# Shaping a minibinder against a TNase-like domain

The starting design is a helical minibinder of 70 residues, which lays its first two helices across the strands and loops of a TNase-like domain-containing protein from unclassified Caudoviricetes.

Target: MSISLYNYKINVIRVIDGDTIYAEIDLGFNIRIKDYIRFDGVDTPETRGSTATDLGQWAKMYTSLWLRGLEGQFDELKTLNLDEAWSKVPRSDTGPWLTNLYLDSKSYNDREKYGRILGYIYRNEALSLNTRLLQEGLKK

Starting binder: LVEKLKAKFKFVRNPVLGSKKDKKKQKYLLKVMKQLLKKVKKPLSKTKEGRKAWKALKKFYKKTKKEAYS

Predicted complex (target, then binder):
């Protein structure tokens, strides 16, 4: 079974929370869009509003690190309080980001319900960021 | 080729309709879809199947635009 016919190179612009980024998506033909991408199959805790939790901040941090190839630092950062851990991570809108990131998208389903681009984020590895978030226990 | 292009059009349609509250973004995304339609006309024109596909993509764009405006 083909994994997807909807594979697009992306460049990260900003990490929004653990399961959402703002990115530039390459459609080919020298045409690109900038939009939010929601990670399919994972629901990280909220980082804002009345339902925000510390786990949501840890999930956002993991996503921030992974998209830079720095997720190896996560276990050590978790030994710190959130403020100290965040002080060691680049800002959510600041590079450098990995340059071999890809979106495998499923966004053609019932878009009236969601309106967001859905998919899986990959780098040169078999496991998606979506799966890595689940493996780290960073879901609701 | 045709299958991948249909997927790209569906991929862009979702955020077009999800952006009804942000008319500037909606206009931008519709412009992207129109540009994609223009860019794929020549590659698709090489076969009867491709020309038929292009007309279907054009119809898909027009329906998306009409739905977005409503």
């Amino acid at each position: 079974m083909s994994i997807s016919l909807y594979n697009y190179k992306i460049n990260v612009i900003r990490v929004i929370d653990g399961d959402t980024i703002y990115a530039e998506i390459d459609l080919g033909f020298n045409i690109r869009i900038k939009d939010y991408i929601r990670f399919d199959g994972v629901d990280t805790p909220e980082t804002r509003g009345s339902t925000a939790t510390d786990l949501g901040q840890w999930a956002k941090m993991y996503t921030s690190l992974w998209l830079r190839g720095l997720e190896g630092q996560f276990d050590e950062l978790k030994t710190l309080n959130l403020d100290e851990a965040w002080s060691k991570v680049p800002r959510s809108d600041t590079g450098p980001w990995l340059t071999n990131l890809y979106l495998d998208s499923k966004s053609y389903n019932d878009r009236e319900k969601y309106g967001r681009i859905l998919g899986y984020i990959y780098r040169n590895e078999a496991l998606s960021l979506n799966t890595r978030l689940l493996q780290e226990g960073l879901k609701k | 080729l045709v299958e991948k292009l249909k997927a790209k059009f569906k991929f862009v349609r979702n955020p077009v309709l999800g952006s009804k509250k942000d008319k500037k973004k909606q206009k931008y995304l519709l412009k992207v879809m129109k540009q994609l339609l223009k860019k794929v006309k020549k590659p698709l024109s090489k076969t009867k199947e491709g020309r038929k596909a292009w007309k279907a993509l054009k119809k898909f764009y027009k329906k998306t635009k009409k739905e977005a405006y409503s």

On the binder's first helix, F11 sits in a largely hydrophobic pocket that includes target Y8, L27, L103 and I117. The second helix rests V32, L36, K39 and V40 along target F29, I31 and I33, while binder K25 forms a salt bridge with target D35.

All structures and binding outcomes here come from computation, not measurement. Each mutant is made from the best design so far, the current lead, and compared with it. Swap positions always refer to the binder.

## The target's strands

Problem: Binder P15 rests against target I117. What comes of swapping P to I at position 15?

Solution: Predicted affinity rises, and this mutant becomes the current lead. Isoleucine still meets target I117. Its branched side chain may fit that hydrophobic surface better, and replacing proline also restores a backbone NH, which could steady the helix.

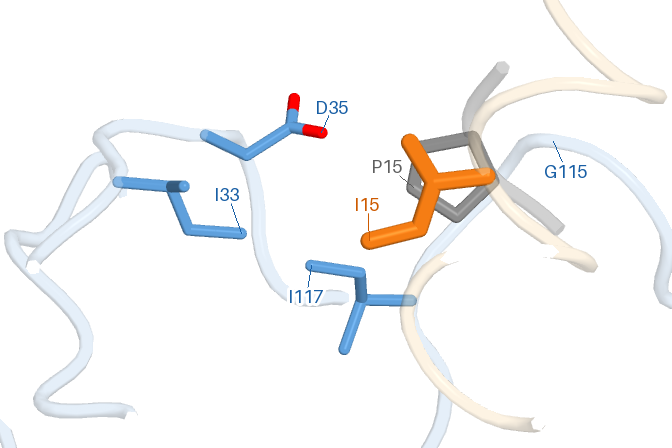
P to I at position 15, with the old side chain in gray, the new one in orange, and target I33, D35, G115 and I117 in blue. In every panel, a dashed line is a polar contact in that particular model; the description keeps to bonds found in a majority of the models.

Problem: Binder K10 lies against target S107, V12 grazes target L27, and Y28 now only brushes target R32 and I33. How does the binder fare with K to Q at position 10, V to L at position 12 and Y to R at position 28?

Solution: The combination is predicted to be helpful, and all three swaps carry forward. Binder L12 settles against target L27, while Q10 and R28 just reach target D110 and K34, respectively. Leucine's longer hydrophobic reach is a plausible reason, though its share cannot be separated from the others.

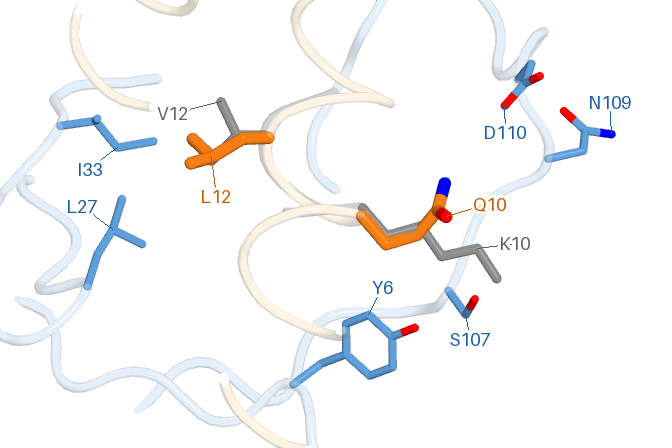
K to Q at position 10 and V to L at position 12, near target L27, S107 and D110.

## Around target Y108 and the F29 loop

Problem: Binder N14 leans on target Y108 and hydrogen bonds to its backbone, L17 skims target R111, and V32 sits on target I33. What follows from N to L at position 14, L to R at position 17 and V to Y at position 32?

Solution: Predicted affinity falls steeply, so the current lead stays. The mutant cannot be placed reliably on the target. Leucine has no side-chain hydrogen bond to offer and tyrosine may crowd target I33, but neither explanation is isolated.

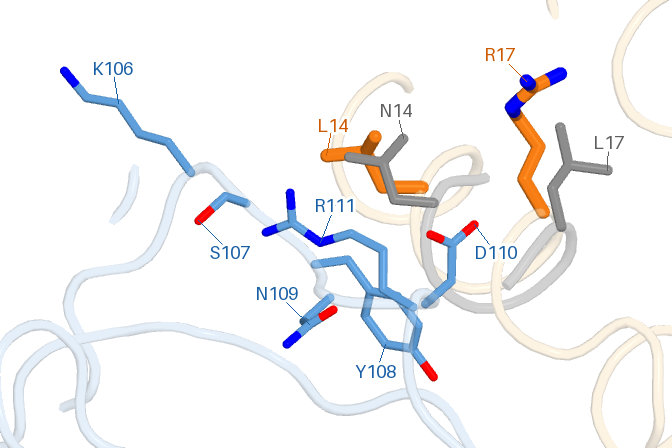
N to L at position 14 and L to R at position 17, beside target Y108 and R111.

Problem: Binder A7 contacts target L5 and Y6, and I15 meets target I117. Binder K39 lies across target F29 and I31, hydrogen bonding to the former's backbone. What happens with A to Y at position 7, I to K at position 15 and K to Y at position 39?

Solution: These swaps are predicted to be very harmful and are dropped. No trustworthy bound arrangement emerges. A charge beside hydrophobic target I117 could be costly, as could either bulky tyrosine.

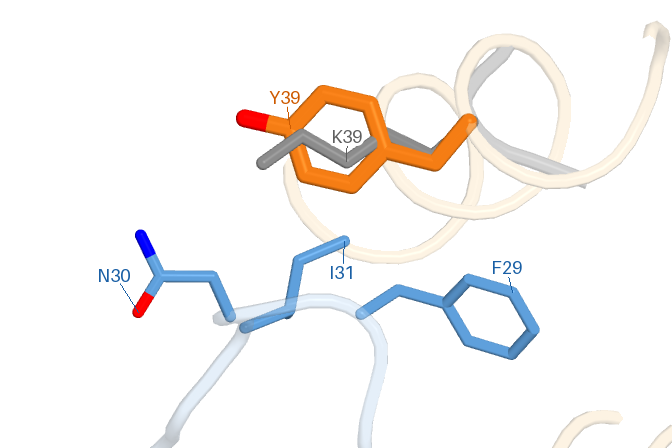
K to Y at position 39, overlaid on the earlier design's pose, with target F29, N30 and I31.

Problem: Binder A7 touches target L5 and Y6, F11 nestles among target Y8, L27, S105 and I117, and Q35 brushes target I31. Where do A to E at position 7, F to V at position 11 and Q to N at position 35 take the design?

Solution: Predicted affinity decreases sharply, and the current lead holds. The binder's placement becomes uncertain. Valine probably underfills the pocket, although glutamate's charge near target L5 may also contribute.

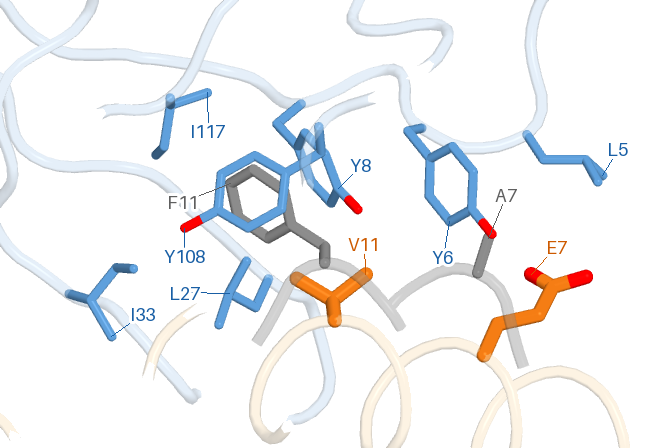
F to V at position 11 and A to E at position 7, among target L5, Y6, Y8, L27 and I117.

## The rims near target R111 and L5

Problem: Binder L17 makes only glancing contact with target R111. Does L to M at position 17 matter?

Solution: The swap is predicted to be harmless but brings no gain, so it is not kept. Methionine finds no lasting partner, suggesting that this side chain contributes little in this setting.

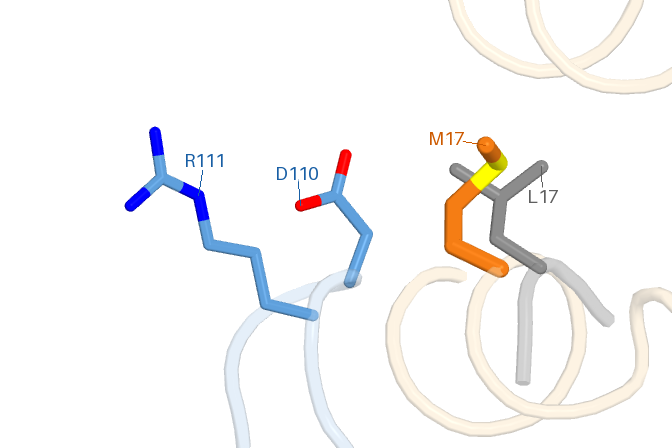
L to M at position 17, next to target D110 and R111.

Problem: Binder L17 skims target R111, G18 shares a backbone hydrogen bond with target G115, and V32 rests on target I33. What is the effect of L to Y at position 17, G to F at position 18 and V to Y at position 32?

Solution: A large fall in predicted affinity rules this mutant out, and it has no dependable pose. The new rings may demand too much room. Both mutants carrying binder Y32 fare badly, which casts suspicion on it without singling it out.

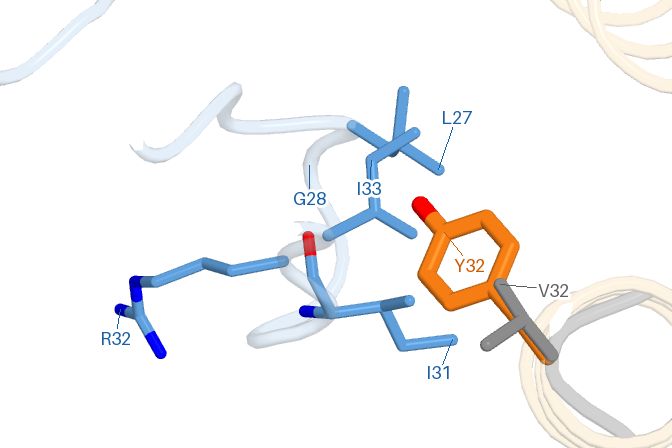
V to Y at position 32, superimposed on the earlier design's pose, near target L27, I31 and I33.

Problem: Binder K4 grazes target L5, L17 grazes target R111, and K65, on the third helix, has no regular target partner. How about K to L at position 4, L to M at position 17 and K to Y at position 65?

Solution: Predicted affinity increases, and all three swaps enter the current lead. Binder L4 presses against target L5 and M17 against target Y114, while Y65 still lacks a steady contact. Binder A7 gains a backbone hydrogen bond to target N109, and F11 adds target L103 and Y108. In exchange, binder K8 stops packing against target L27, and G18 loses its bond to target G115.

Better hydrophobic cover for target L5 may help seat the helix. Methionine alone made no difference, so the gain seems to need at least one of its companions.

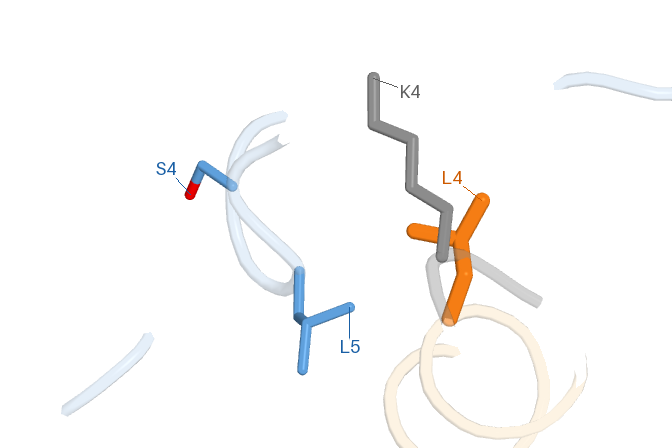
K to L at position 4, beside target S4 and L5.

## The pocket and its neighbouring strands

Problem: Binder E3 touches target L5, F11 fills the pocket around target Y8, L27 and L103, and L36 covers target F29 and I31. What do E to H at position 3, F to Y at position 11 and L to V at position 36 do?

Solution: The set is predicted to be strongly harmful and is discarded. Without a reliable pose, its contacts cannot be read. Burying tyrosine's hydroxyl may be costly, or the shorter valine may leave target F29 and I31 poorly covered.

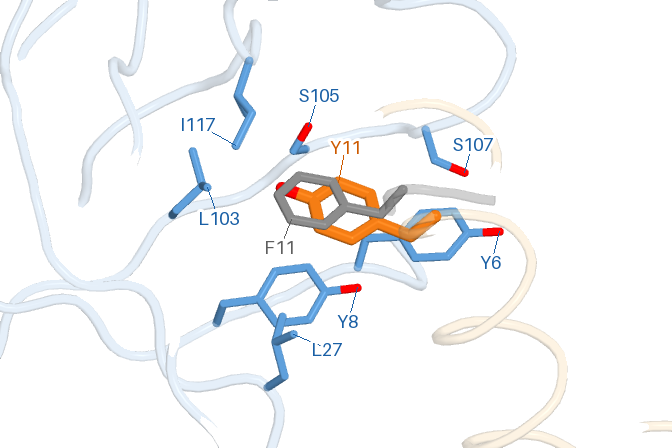
F to Y at position 11, surrounded by target Y8, L27, L103, S105 and I117.

Problem: Binder L29 only just reaches target I33. How does L to E at position 29 play out?

Solution: Predicted affinity falls a long way, so leucine stays. Glutamate keeps the faint contact, but binder A7 loses its bond to target N109, K8 leaves target Y8, and F11 leaves target L103. A charge here may disturb how the binder's helices pack, with effects that spread across the interface.

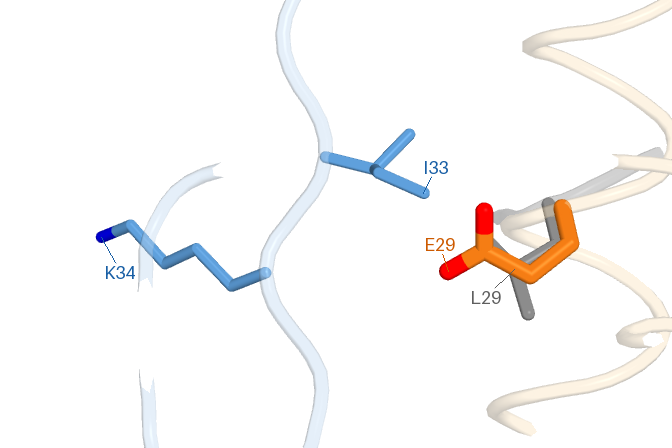
L to E at position 29, near target I33 and K34.

## The loops at target Y114 and F29

Problem: Binder L4 sits on target L5, R13 brushes target Y114, and N14 holds target Y108 through packing and a hydrogen bond. What results from L to Y at position 4, R to V at position 13 and N to H at position 14?

Solution: The decrease in predicted affinity is large, and nothing carries forward. Binder Y4 still meets target L5, V13 has no stable partner, and H14 contacts target Y108, Y114 and G115, now hydrogen bonding to the target backbone at G115 and R116. Binder K8 shifts its packing from target Y8 to L27, while A7 and F11 lose target N109 and L103, respectively. The new loop bonds may come at the expense of the first helix's seating.

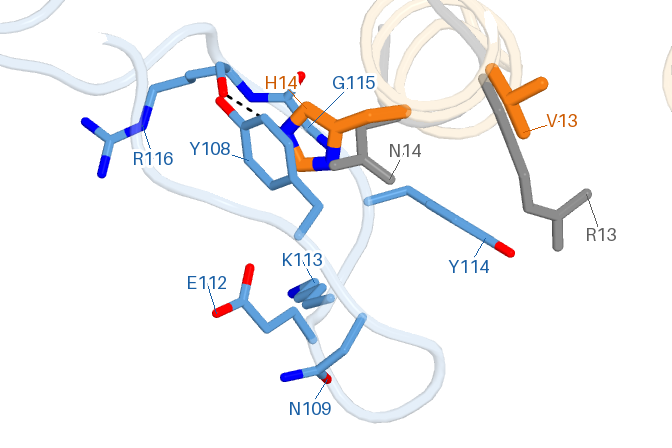
N to H at position 14 and R to V at position 13, with target Y108, Y114, G115 and R116.

Problem: Binder L12 meets target L27, G18 skims target Y114 and G115, and K39 spans target F29 and I31 with a hydrogen bond to the backbone. What changes with L to M at position 12, G to H at position 18 and K to F at position 39?

Solution: Predicted affinity falls heavily, leaving the current lead in place. Binder M12 keeps target L27 and H18 reaches target Y108, but F39 retains only its packing against target F29. Binder F11, A7 and K8 lose target Y108, N109 and Y8, respectively. Histidine may compete with binder F11 for target Y108, and the missing lysine hydrogen bond could add to the cost.

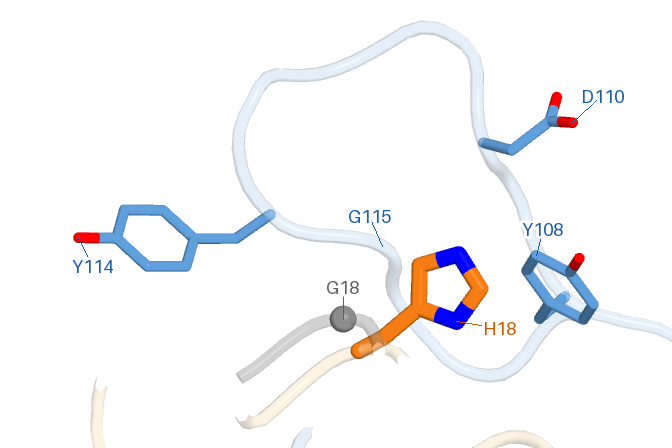
G to H at position 18, near target Y108, Y114 and G115.

Problem: Binder L4 contacts target L5, Q35 grazes target I31, and K39 grips target F29 and I31. What should we expect from L to V at position 4, Q to M at position 35 and K to R at position 39?

Solution: Predicted affinity is about unchanged, and the current lead remains. Binder V4 keeps target L5, M35 lies against target I31, and R39 preserves lysine's contacts while adding a hydrogen bond to the backbone of target N30. These extra contacts do not explain the flat result.

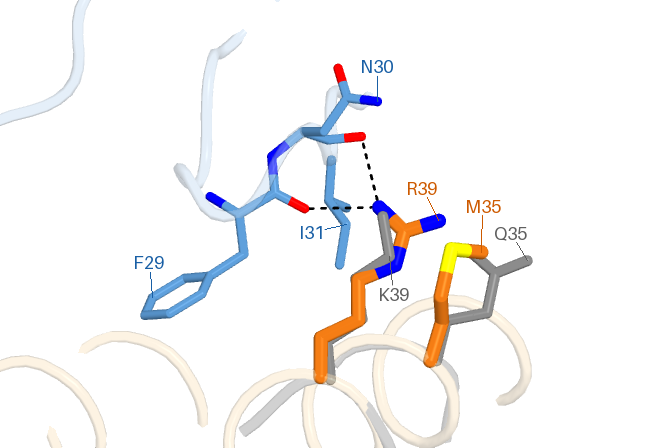
K to R at position 39 and Q to M at position 35, alongside target F29, N30 and I31.

## Along the binder's first helix

Problem: Binder A7 touches target L5 and Y6 and bonds to target N109, Q10 brushes that same asparagine, and F11 occupies the pocket. How do A to I at position 7, Q to K at position 10 and F to Y at position 11 fare?

Solution: Together they are predicted to be severely harmful, and none is kept. The binder shifts on the target. Its I7 still touches target L5 and Y6, K10 has no lasting contact, and Y11 lies along target S105, K106 and S107, hydrogen bonding at both serines. Binder K21 and K25 pick up the target loop from K113 to G115, but E3 and K8 lose their packing and N14 its bond to target Y108.

The hydroxyl may draw the ring toward polar partners. That fits both Y11 mutants, although each carries other swaps.

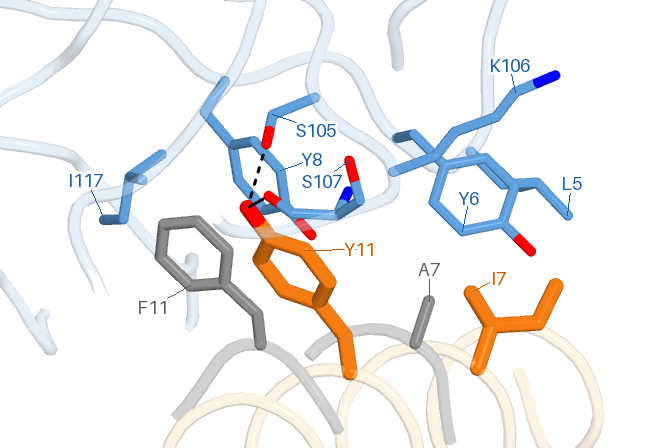
F to Y at position 11 and A to I at position 7, with target L5, Y6, S105, K106 and S107.

Problem: Binder Q10 skims target N109, I15 contacts target Y108 and I117, and M17 rests on target Y114. What comes of Q to K at position 10, I to L at position 15 and M to K at position 17?

Solution: Predicted affinity decreases, so the mutant is set aside. Binder K10 now leans on target N109 and bonds to its backbone, while K17 keeps target Y114. Binder L15 trades packing against target Y108 for target D35, perhaps a poorer partner for a nonpolar side chain. Either lysine could also be responsible.

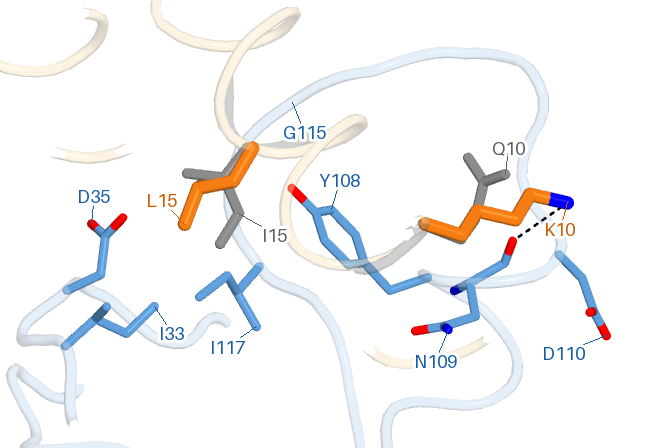
I to L at position 15 and Q to K at position 10, near target D35, Y108, N109 and I117.

Problem: Binder I15 sits against target Y108 and I117, with a backbone hydrogen bond to the tyrosine. What does I to F at position 15 bring?

Solution: Predicted affinity falls sharply, and isoleucine stays. The hydrogen bond survives and the ring reaches target I33, D35, G115 and I117, but packing against target Y108 disappears. Binder F11 also loses target L103, and M17 loses target Y114. The ring is probably too bulky to fit without unsettling its neighbours.

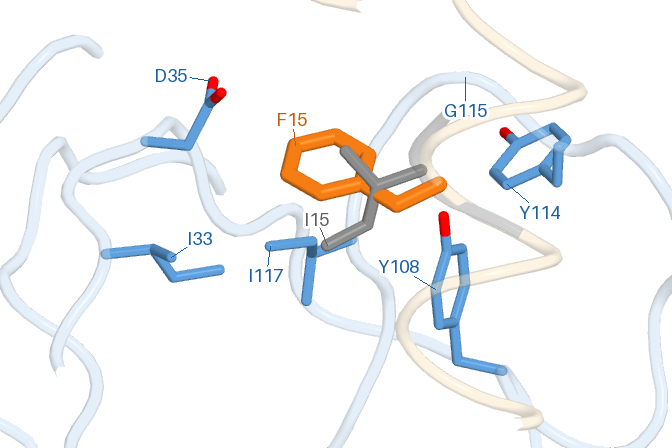
I to F at position 15, among target I33, D35, Y108, G115 and I117.

Problem: Binder L5 lies against target F29. What happens with L to V at position 5?

Solution: This swap is predicted to be harmless, though it does not displace the current lead. Valine still meets target F29, and binder K8 regains packing against target L27. Either aliphatic side chain appears sufficient.

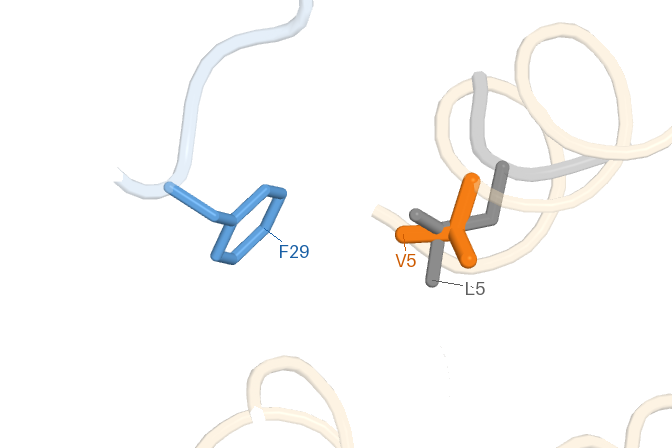
L to V at position 5, beside target F29.

## What this target wants

The best design overall has a confidently modelled interface and much higher predicted affinity than the start. It carries K to L at position 4, K to Q at position 10, V to L at position 12, P to I at position 15, L to M at position 17, Y to R at position 28 and K to Y at position 65.

Final binder: LVELLKAKFQFLRNIVMGSKKDKKKQKRLLKVMKQLLKKVKKPLSKTKEGRKAWKALKKFYKKTYKEAYS

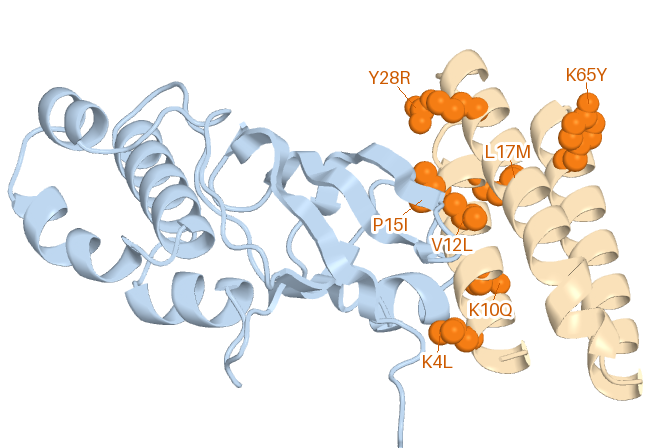
The final complex, with the target in pale blue, the binder in pale orange and the side chains that differ from the start as orange spheres.

The predictions favor a hydrophobic first helix built around binder F11 in the pocket, with L12 on target L27 and I15 on target Y108 and I117. Position 15 has the cleanest evidence, since isoleucine outperforms both proline and phenylalanine. Modest aliphatic side chains suit positions 4 and 5. The favored seating also keeps binder A7 bonded to target N109, K8 against target Y8, N14 bonded to target Y108 and M17 on target Y114.

On the second helix, the favored design covers target F29, I31 and I33 with aliphatic V32, L36 and V40, and pairs binder K25 with target D35. Position 39 appears to suit lysine or arginine, which can both pack and donate a hydrogen bond.

The predictions argue most directly against glutamate at position 29 and phenylalanine at position 15. Evidence from combined swaps also cautions against tyrosine or valine at position 11, replacing N14, and aromatic rings at positions 18, 32 and 39. Above all, they favor keeping the first helix seated over adding contacts around it.